# Mutating a nanobody against a glycosyltransferase 2-like domain-containing protein

Target sequence: MFLMDVSVIVCARNEQKYIGNCLKNLSNQTVRPEIIVVDGHSTDKTVKIARKYADKIVEDNKKGIADARNIGWKVAKGDIVAYCDADCMPHKDWVKNILRHMNGNVCVFGPLIPYEGKTKTKIGLKVWGHLFLKASSIFGYPCICTANVAFKKSVLKKHPFRYQILEDFDVGNRIRKVGKVRFYNDLYMPISTRRFKEGFHRLAFKYYLLNYLRLKTGKEMKPYF

Starting nanobody, numbered sequentially like the target: QVQLQESGGGLVQAGGSLRLSCAASERIDSIDFVGWFRQGPGKEREFAAAILIILDQTYYADSVKGRFTISRDNDKNTVYLQMNSLKPDDTAVYYCAALRGKWYKDSPEPEEYDYWGQGTQVTVSS

Structure prediction before any mutation:
Amino acid sequence: MFLMDVSVIVCARNEQKYIGNCLKNLSNQTVRPEIIVVDGHSTDKTVKIARKYADKIVEDNKKGIADARNIGWKVAKGDIVAYCDADCMPHKDWVKNILRHMNGNVCVFGPLIPYEGKTKTKIGLKVWGHLFLKASSIFGYPCICTANVAFKKSVLKKHPFRYQILEDFDVGNRIRKVGKVRFYNDLYMPISTRRFKEGFHRLAFKYYLLNYLRLKTGKEMKPYF
Amino acid sequence: QVQLQESGGGLVQAGGSLRLSCAASERIDSIDFVGWFRQGPGKEREFAAAILIILDQTYYADSVKGRFTISRDNDKNTVYLQMNSLKPDDTAVYYCAALRGKWYKDSPEPEEYDYWGQGTQVTVSS
């Protein structure tokens, strides 16, 4: 009989400024996960820093983010695979809370909260990273984000990531049909606001809305880009 | 504990071929890397070839590229090294090694492998 183990996958390219704090927080989890870095052919100190904390470092194939995320779960030993970005700072119980909530679910996610950044961007992140994500789950079309999500690996084997954009939303929409995808407040993830500048949240909302309308009219999800 | 047993070594004329086998005591898909290393007379052990099992990704030393091919058979728990166009400089004891656990990017260095076979002698005569 095996206990369910968690593998955490961090896809990174040229993240030397952030990845150290992310991986240190993962190494200090109250339930220690397997730590996997999928390197996007970094040319800075990202890999050197990752060697201090990671259990595995693997290069991607330069075939886009879906391929990189699939490499991550393929090399993972855990039955649960979780994703966070290199500029996240997981709180000490993040993995413990994943384990607590995964029973009865195939995917769990939670809010994104800012730990740094400009005031306007922090407000945008708070609105999109909490209010919008929670609402999407309540309305039955969860908008997961690979900055803060965990899956049963068996579900990803059957429904791997695809597309070069909106790959996380696409997987979430497909797997909600075969299992429960749930939002939990205590799965919050502190994250840098640097990637939310200049309308990233507006683009995410636009594509979510367009696909919501397609799904409601019986059409399949479409990757807009 | 992974135990490794090499076979297939022997004497061969220059230009000839040999296939080495490395049988593992456990399922090959539970091992991350399997590598072949060689040690010639009076030389240090050097890398020849390796395979990252789960991704089926292979690595070769420059000195053997195009001549050696590493492969695996999961049903037999065996990794093979097909050696073609052999040269006298290929004369060495060939060792199979396995790594399970932590690994980083490229083919691991010899010091990173946890399990080693006993070696098999390959002699290439001119």
């Amino acid at each position: 009989m095996f206990l369910m183990d968690v593998s955490v996958i961090v896809c990174a390219r040229n993240e030397q400024k952030y990845i150290g704090n992310c991986l240190k927080n993962l190494s200090n989890q109250t339930v220690r996960p397997e730590i996997i870095v999928v390197d996007g052919h970094s040319t800075d100190k990202t890999v050197k820093i990752a060697r201090k904390y990671a259990d595995k470092i693997v290069e991607d194939n330069k075939k886009g983010i879906a391929d990189a995320r699939n490499i991550g779960w393929k090399v993972a030993k855990g039955d649960i695979v979780a994703y966070c970005d290199a500029d996240c700072m997981p709180h000490k119980d993040w993995v413990k809370n994943i384990l607590r909530h995964m029973n009865g679910n195939v995917c769990v996610f939670g809010p994104l909260i800012p730990y740094e950044g400009k005031t306007k961007t922090k407000i945008g992140l708070k609105v999109w990273g909490h209010l919008f994500l929670k609402a999407s789950s309540i309305f039955g079309y969860p908008c997961i984000c690979t900055a803060n999500v965990a899956f049963k690996k068996s579900v990803l084997k059957k429904h791997p990531f695809r597309y070069q954009i909106l790959e996380d939303f696409d997987v979430g929409n497909r797997i909600r049909k075969v299992g429960k995808v749930r939002f939990y407040n205590d799965l919050y993830m502190p994250i840098s606001t640097r990637r939310f500048k200049e309308g990233f949240h507006r683009l995410a909302f636009k594509y979510y809305l367009l696909n919501y309308l397609r799904l409601k009219t019986g059409k399949e999800m479409k990757p807009y880009f | 504990q992974v135990q490794l047993q090499e076979s297939g070594g022997g004497l061969v004329q220059a230009g000839g071929s040999l296939r080495l086998s490395c049988a593992a005591s456990e399922r090959i898909d539970s091992i991350d890397f399997v590598g072949w290393f060689r040690q010639g007379p009076g030389k240090e052990r050097e890398f020849a070839a390796a395979i990252l099992i789960i991704l089926d990704q292979t690595y070769y030393a420059d000195s053997v590229k195009g001549r050696f091919t590493i492969s695996r058979d999961n049903d037999k728990n065996t990794v093979y090294l097909q050696m073609n166009s052999l040269k006298p400089d290929d004369t060495a004891v060939y060792y199979c090694a396995a790594l399970r656990g932590k690994w980083y990017k490229d083919s691991p260095e010899p010091e990173e492998y946890d399990y080693w076979g006993q070696g098999t002698q390959v002699t290439v005569s001119s």

All structures and binding outcomes here are computed predictions rather than laboratory measurements.

## Round 1: Glycine in place of Tyr104

Problem: The template, meaning the best design so far, is initially the starting nanobody. Its CDR3 residue Tyr104 rests against target Arg51 and Ile57 and hydrogen-bonds to the backbone of target Ala54. Say whether glycine here raises predicted binding.

Solution: It doesn't; it lowers it. The variant cannot be placed reliably on the target. Losing the ring probably removes useful packing and loosens the loop.

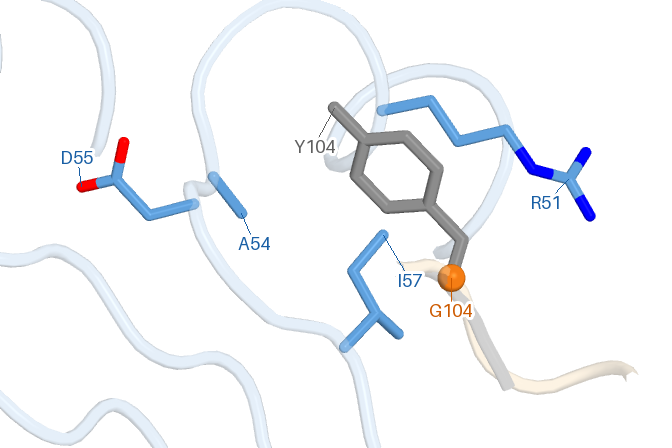
Glycine (orange) in place of Tyr104 (gray), with target Arg51, Ala54, Asp55 and Ile57 (blue). Each close-up shows one of several predicted models, with close polar atoms joined by dashes; a bond that most other predictions lack is treated as absent in the text.

## Round 2: Isoleucine in place of Leu55

Problem: Leu55 in CDR2 contacts target Lys74 and Val75. State how isoleucine here alters the interaction.

Solution: The predicted interaction is diminished. The binding geometry becomes uncertain, but isoleucine, branching nearer the backbone, may fit this target helix less well.

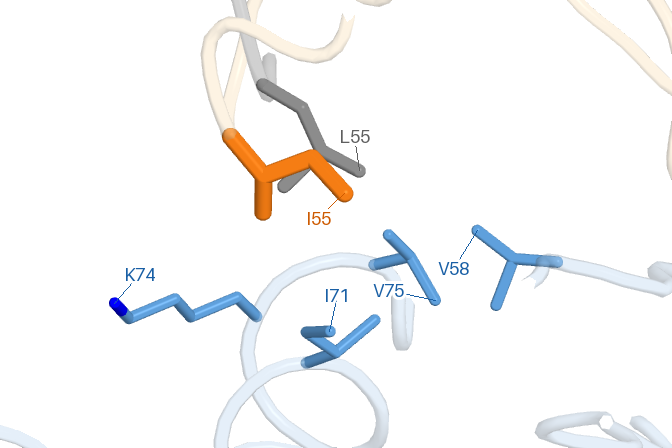
Isoleucine in place of Leu55, with target Ile71, Lys74 and Val75.

## Round 3: Glutamate in place of Asp106

Problem: Asp106 in CDR3 lies near target Glu59, another negative charge. Assume glutamate replaces it. Is binding predicted to drop?

Solution: No, it's predicted to rise, and the mutation joins the template. The like charges remain close, while binder Gln57 gains a hydrogen bond to target Asn61. The longer side chain may let the loops settle more favorably.

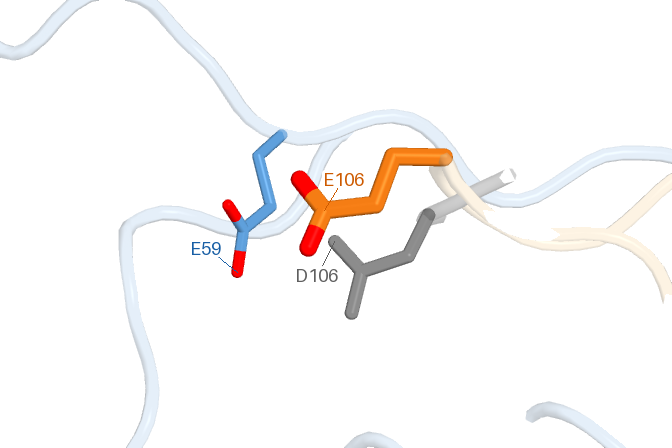
Glutamate in place of Asp106, with target Glu59.

## Round 4: Arginine in place of Lys105

Problem: Lys105 in CDR3 forms salt bridges with target Asp39 and Glu59, packs against target Val47, Ile57 and Glu59, and shares a backbone hydrogen bond with that isoleucine. Would an arginine variant outcompete the template?

Solution: No, it would be expected to lose. No dependable bound structure emerges. Arginine keeps the charge, so its bulkier tip may be the difficulty in this template.

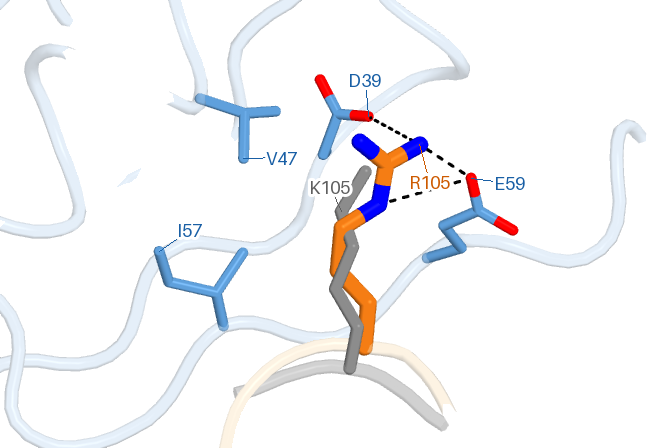
Arginine in place of Lys105, with target Asp39, Val47, Ile57 and Glu59.

## Round 5: Leucine in place of Lys105

Problem: Binder Lys105 still bridges target Asp39 and Glu59. Is a leucine variant predicted to bind more strongly?

Solution: No, it is predicted to bind far more weakly. Its placement is unresolved, but leucine cannot form salt bridges, which may explain why it costs more than arginine.

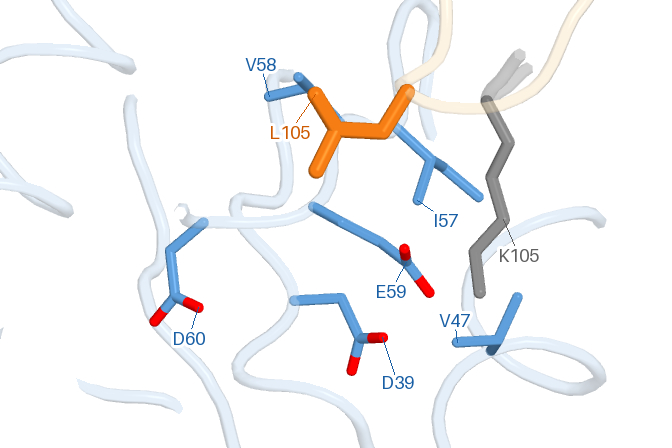
Leucine in place of Lys105, overlaid on the template's pose, with target Asp39, Val47, Ile57 and Glu59.

## Round 6: Arginine in place of Gln57

Problem: Gln57 in CDR2 hydrogen-bonds to target Asn61. Say whether arginine here raises predicted binding.

Solution: It does, and the template takes it up. Arg57 keeps that bond and adds one to the backbone of target Glu59. Its reach and positive charge probably suit this acidic stretch.

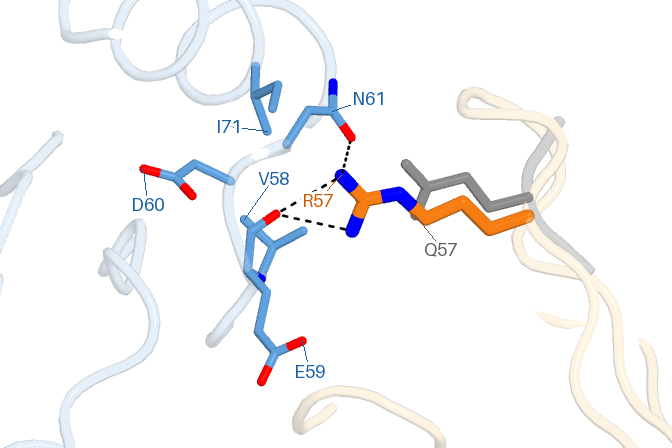
Arginine in place of Gln57, with target Glu59, Asp60 and Asn61.

## Round 7: Leucine in place of Tyr104

Problem: Binder Tyr104 now touches only target Arg51 and Ile57. State how leucine here alters the interaction.

Solution: The modelled interaction is enhanced, and leucine is carried forward. It contacts target Arg51, Ala54, Asp55 and Ile57, while binder Ile54 gains contact with target Lys74. A compact, branched side chain seems to nestle better here than a ring.

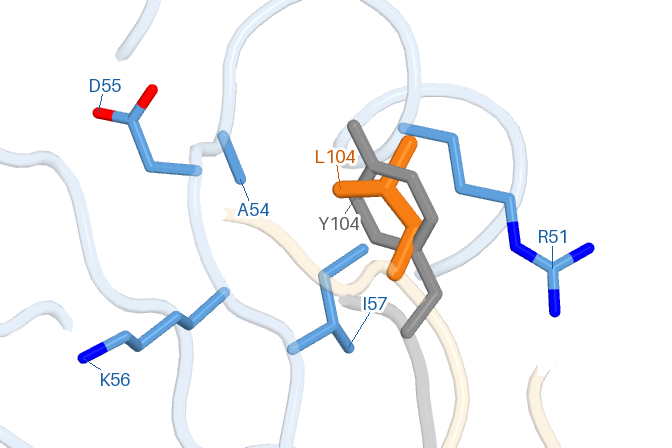
Leucine in place of Tyr104, with target Arg51, Ala54, Asp55 and Ile57.

## Round 8: Methionine in place of Leu104

Problem: Binder Leu104 sits against target Arg51, Ala54, Asp55 and Ile57. Assume methionine is introduced. Is binding predicted to drop?

Solution: Yes, it's predicted to drop, so leucine stays. Methionine loses target Ile57, a hydrophobic contact that apparently outweighs a new salt bridge between binder Lys102 and target Asp55.

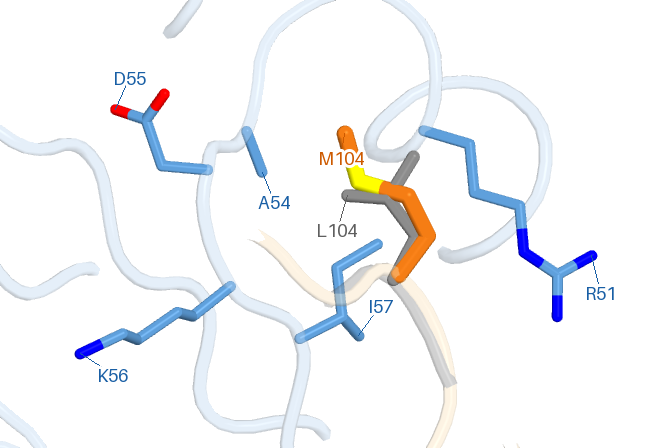
Methionine in place of Leu104, with target Arg51, Ala54, Asp55 and Ile57.

## Round 9: Alanine in place of Ile54

Problem: Ile54 in CDR2 leans on target Lys74 and Val75. Would an alanine variant outcompete the template?

Solution: Yes, it is predicted to, and it becomes the template. The alanine touches only target Val75, but binder Leu55 now reaches target Ile71. Trimming one side chain may let its neighbor sit closer to the helix.

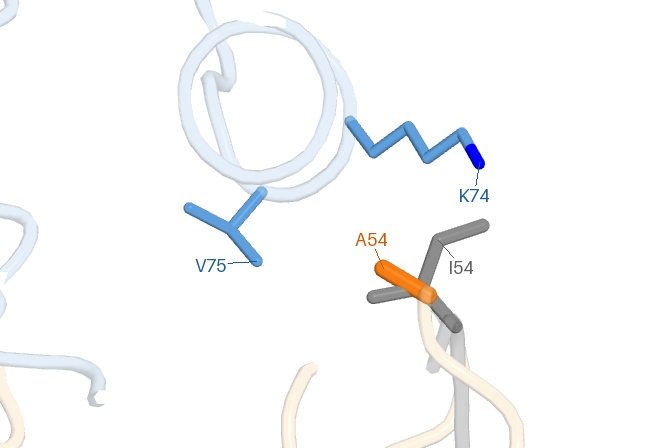
Alanine in place of Ile54, with target Lys74 and Val75.

## Round 10: Phenylalanine in place of Leu104

Problem: The template's Leu104 now contacts target Arg51, Ala54 and Ile57. Is a phenylalanine variant predicted to bind more strongly?

Solution: No, its computed binding is weaker. The ring trades target Ala54 for Asp55, which also gains a salt bridge from binder Lys102. As with tyrosine, a flat ring may match this surface less well than leucine.

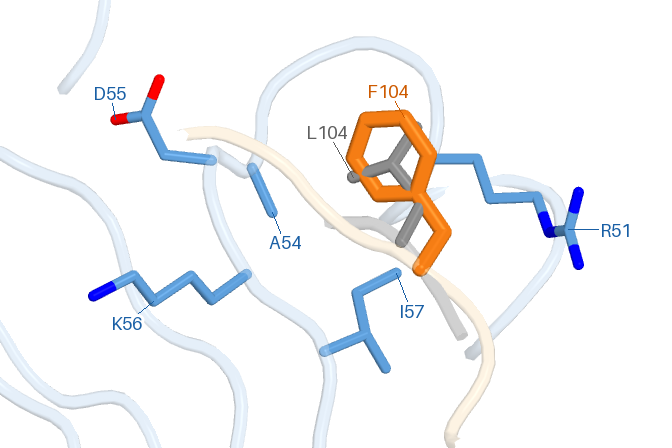
Phenylalanine in place of Leu104, with target Arg51, Ala54, Asp55 and Ile57.

## Round 11: Arginine in place of Lys105

Problem: In the current template, Lys105 only grazes target Ile57. Say whether arginine here raises predicted binding.

Solution: It doesn't; predicted binding is about flat, and lysine stays. Arginine likewise just brushes target Ile57. With the earlier salt bridges gone, this position probably matters less than in round 4.

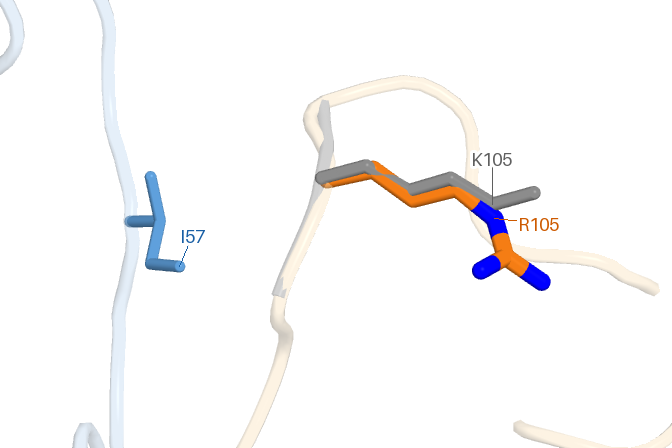
Arginine in place of Lys105, with target Ile57.

## Round 12: Tyrosine in place of Trp103

Problem: Trp103 in CDR3 makes backbone-to-backbone hydrogen bonds with target Asp55 and Ile57 and lies across target Lys56, Ile57, Val58 and Val75. State how tyrosine here alters the interaction.

Solution: The predicted interaction is diminished. The backbone bonds survive, but packing against target Ile57 and Val75 disappears, and binder Leu104 loses target Ala54. A single ring seems too small to span strand and helix.

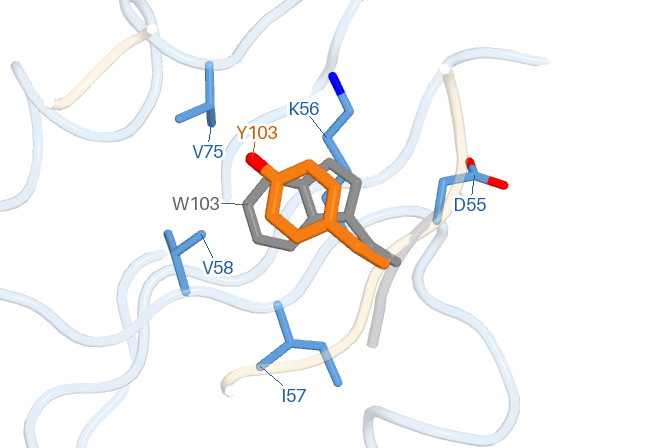
Tyrosine in place of Trp103, with target Asp55, Lys56, Ile57, Val58 and Val75.

## Round 13: Threonine in place of Ser30

Problem: Ser30 in CDR1 has no consistent contact with the target. Assume threonine replaces it. Is binding predicted to drop?

Solution: No, it's predicted to stay roughly level, and the template is unchanged. Threonine finds no stable partner either, so its extra methyl group probably adds little.

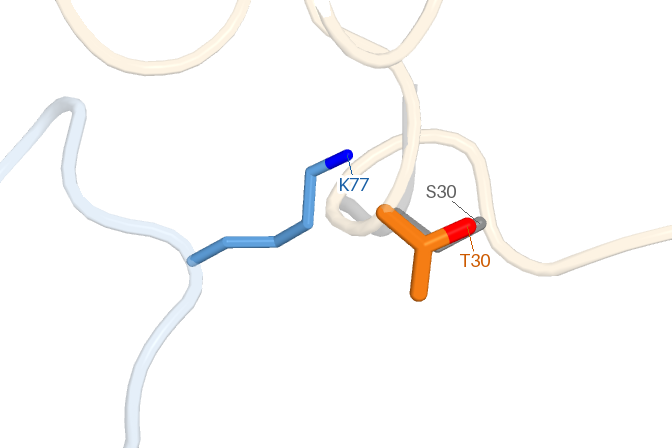
Threonine in place of Ser30, with target Lys77.

## Round 14: Valine in place of Lys102

Problem: Lys102 in CDR3 rests against target Asp55. Would a valine variant outcompete the template?

Solution: No, it would be expected to lose. Valine still touches target Asp55, but binder Leu104 loses target Ala54. Removing a positive charge beside an acid, or branching near the loop's backbone, may be responsible.

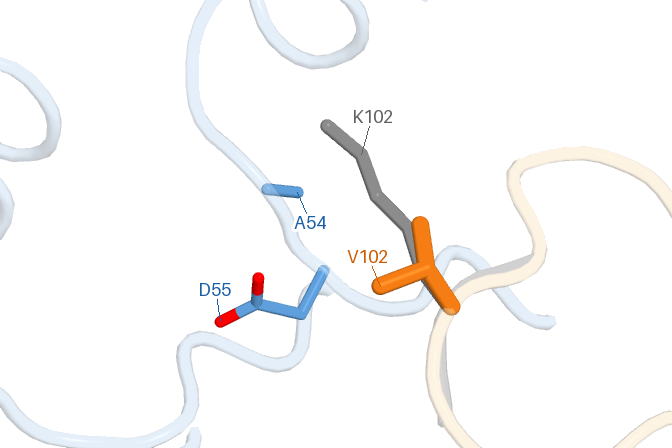
Valine in place of Lys102, with target Ala54 and Asp55.

## The resulting design

The best design carries alanine in place of Ile54, arginine in place of Gln57, leucine in place of Tyr104 and glutamate in place of Asp106. It is predicted to bind far better than the starting nanobody, with a confidently modelled interface.

Final sequence: QVQLQESGGGLVQAGGSLRLSCAASERIDSIDFVGWFRQGPGKEREFAAAILIALDRTYYADSVKGRFTISRDNDKNTVYLQMNSLKPDDTAVYYCAALRGKWLKESPEPEEYDYWGQGTQVTVSS

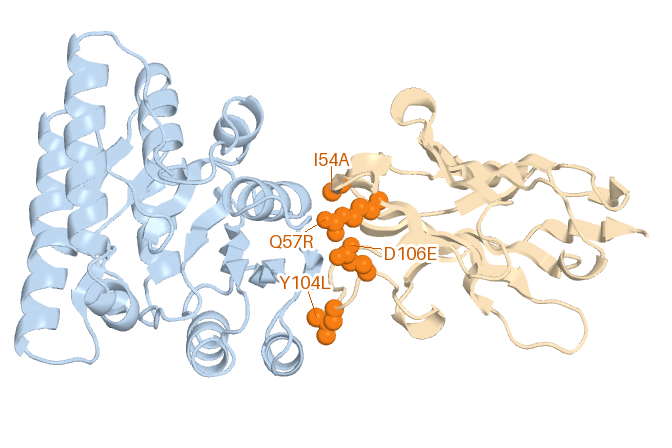
The final complex, with the target pale blue, the binder pale orange and the mutated side chains as orange spheres.

## What this target wants

The predictions favor a CDR3 that pairs its backbone with target Asp55 and Ile57, with binder Trp103 reaching from strand to helix. Beside it, they favor lysine at 102, leucine at 104 and glutamate at 106. In the final model, that glutamate contacts target Val58 and hydrogen-bonds to the backbone of target Glu59 despite their like charges.

In CDR2, they favor a small residue at 54 and leucine at 55 against the target helix, plus a long hydrogen-bond donor, arginine, at 57. Binder Asp32 adds a salt bridge to target Lys56, though no mutation tests its value.

The predictions argue against a smaller ring at binder position 103, beta-branched residues at 55 or 102, and glycine, methionine or an aromatic replacing leucine at 104. They also favor keeping binder Lys105 wherever it forms salt bridges, so its contacts are worth rechecking whenever the template changes.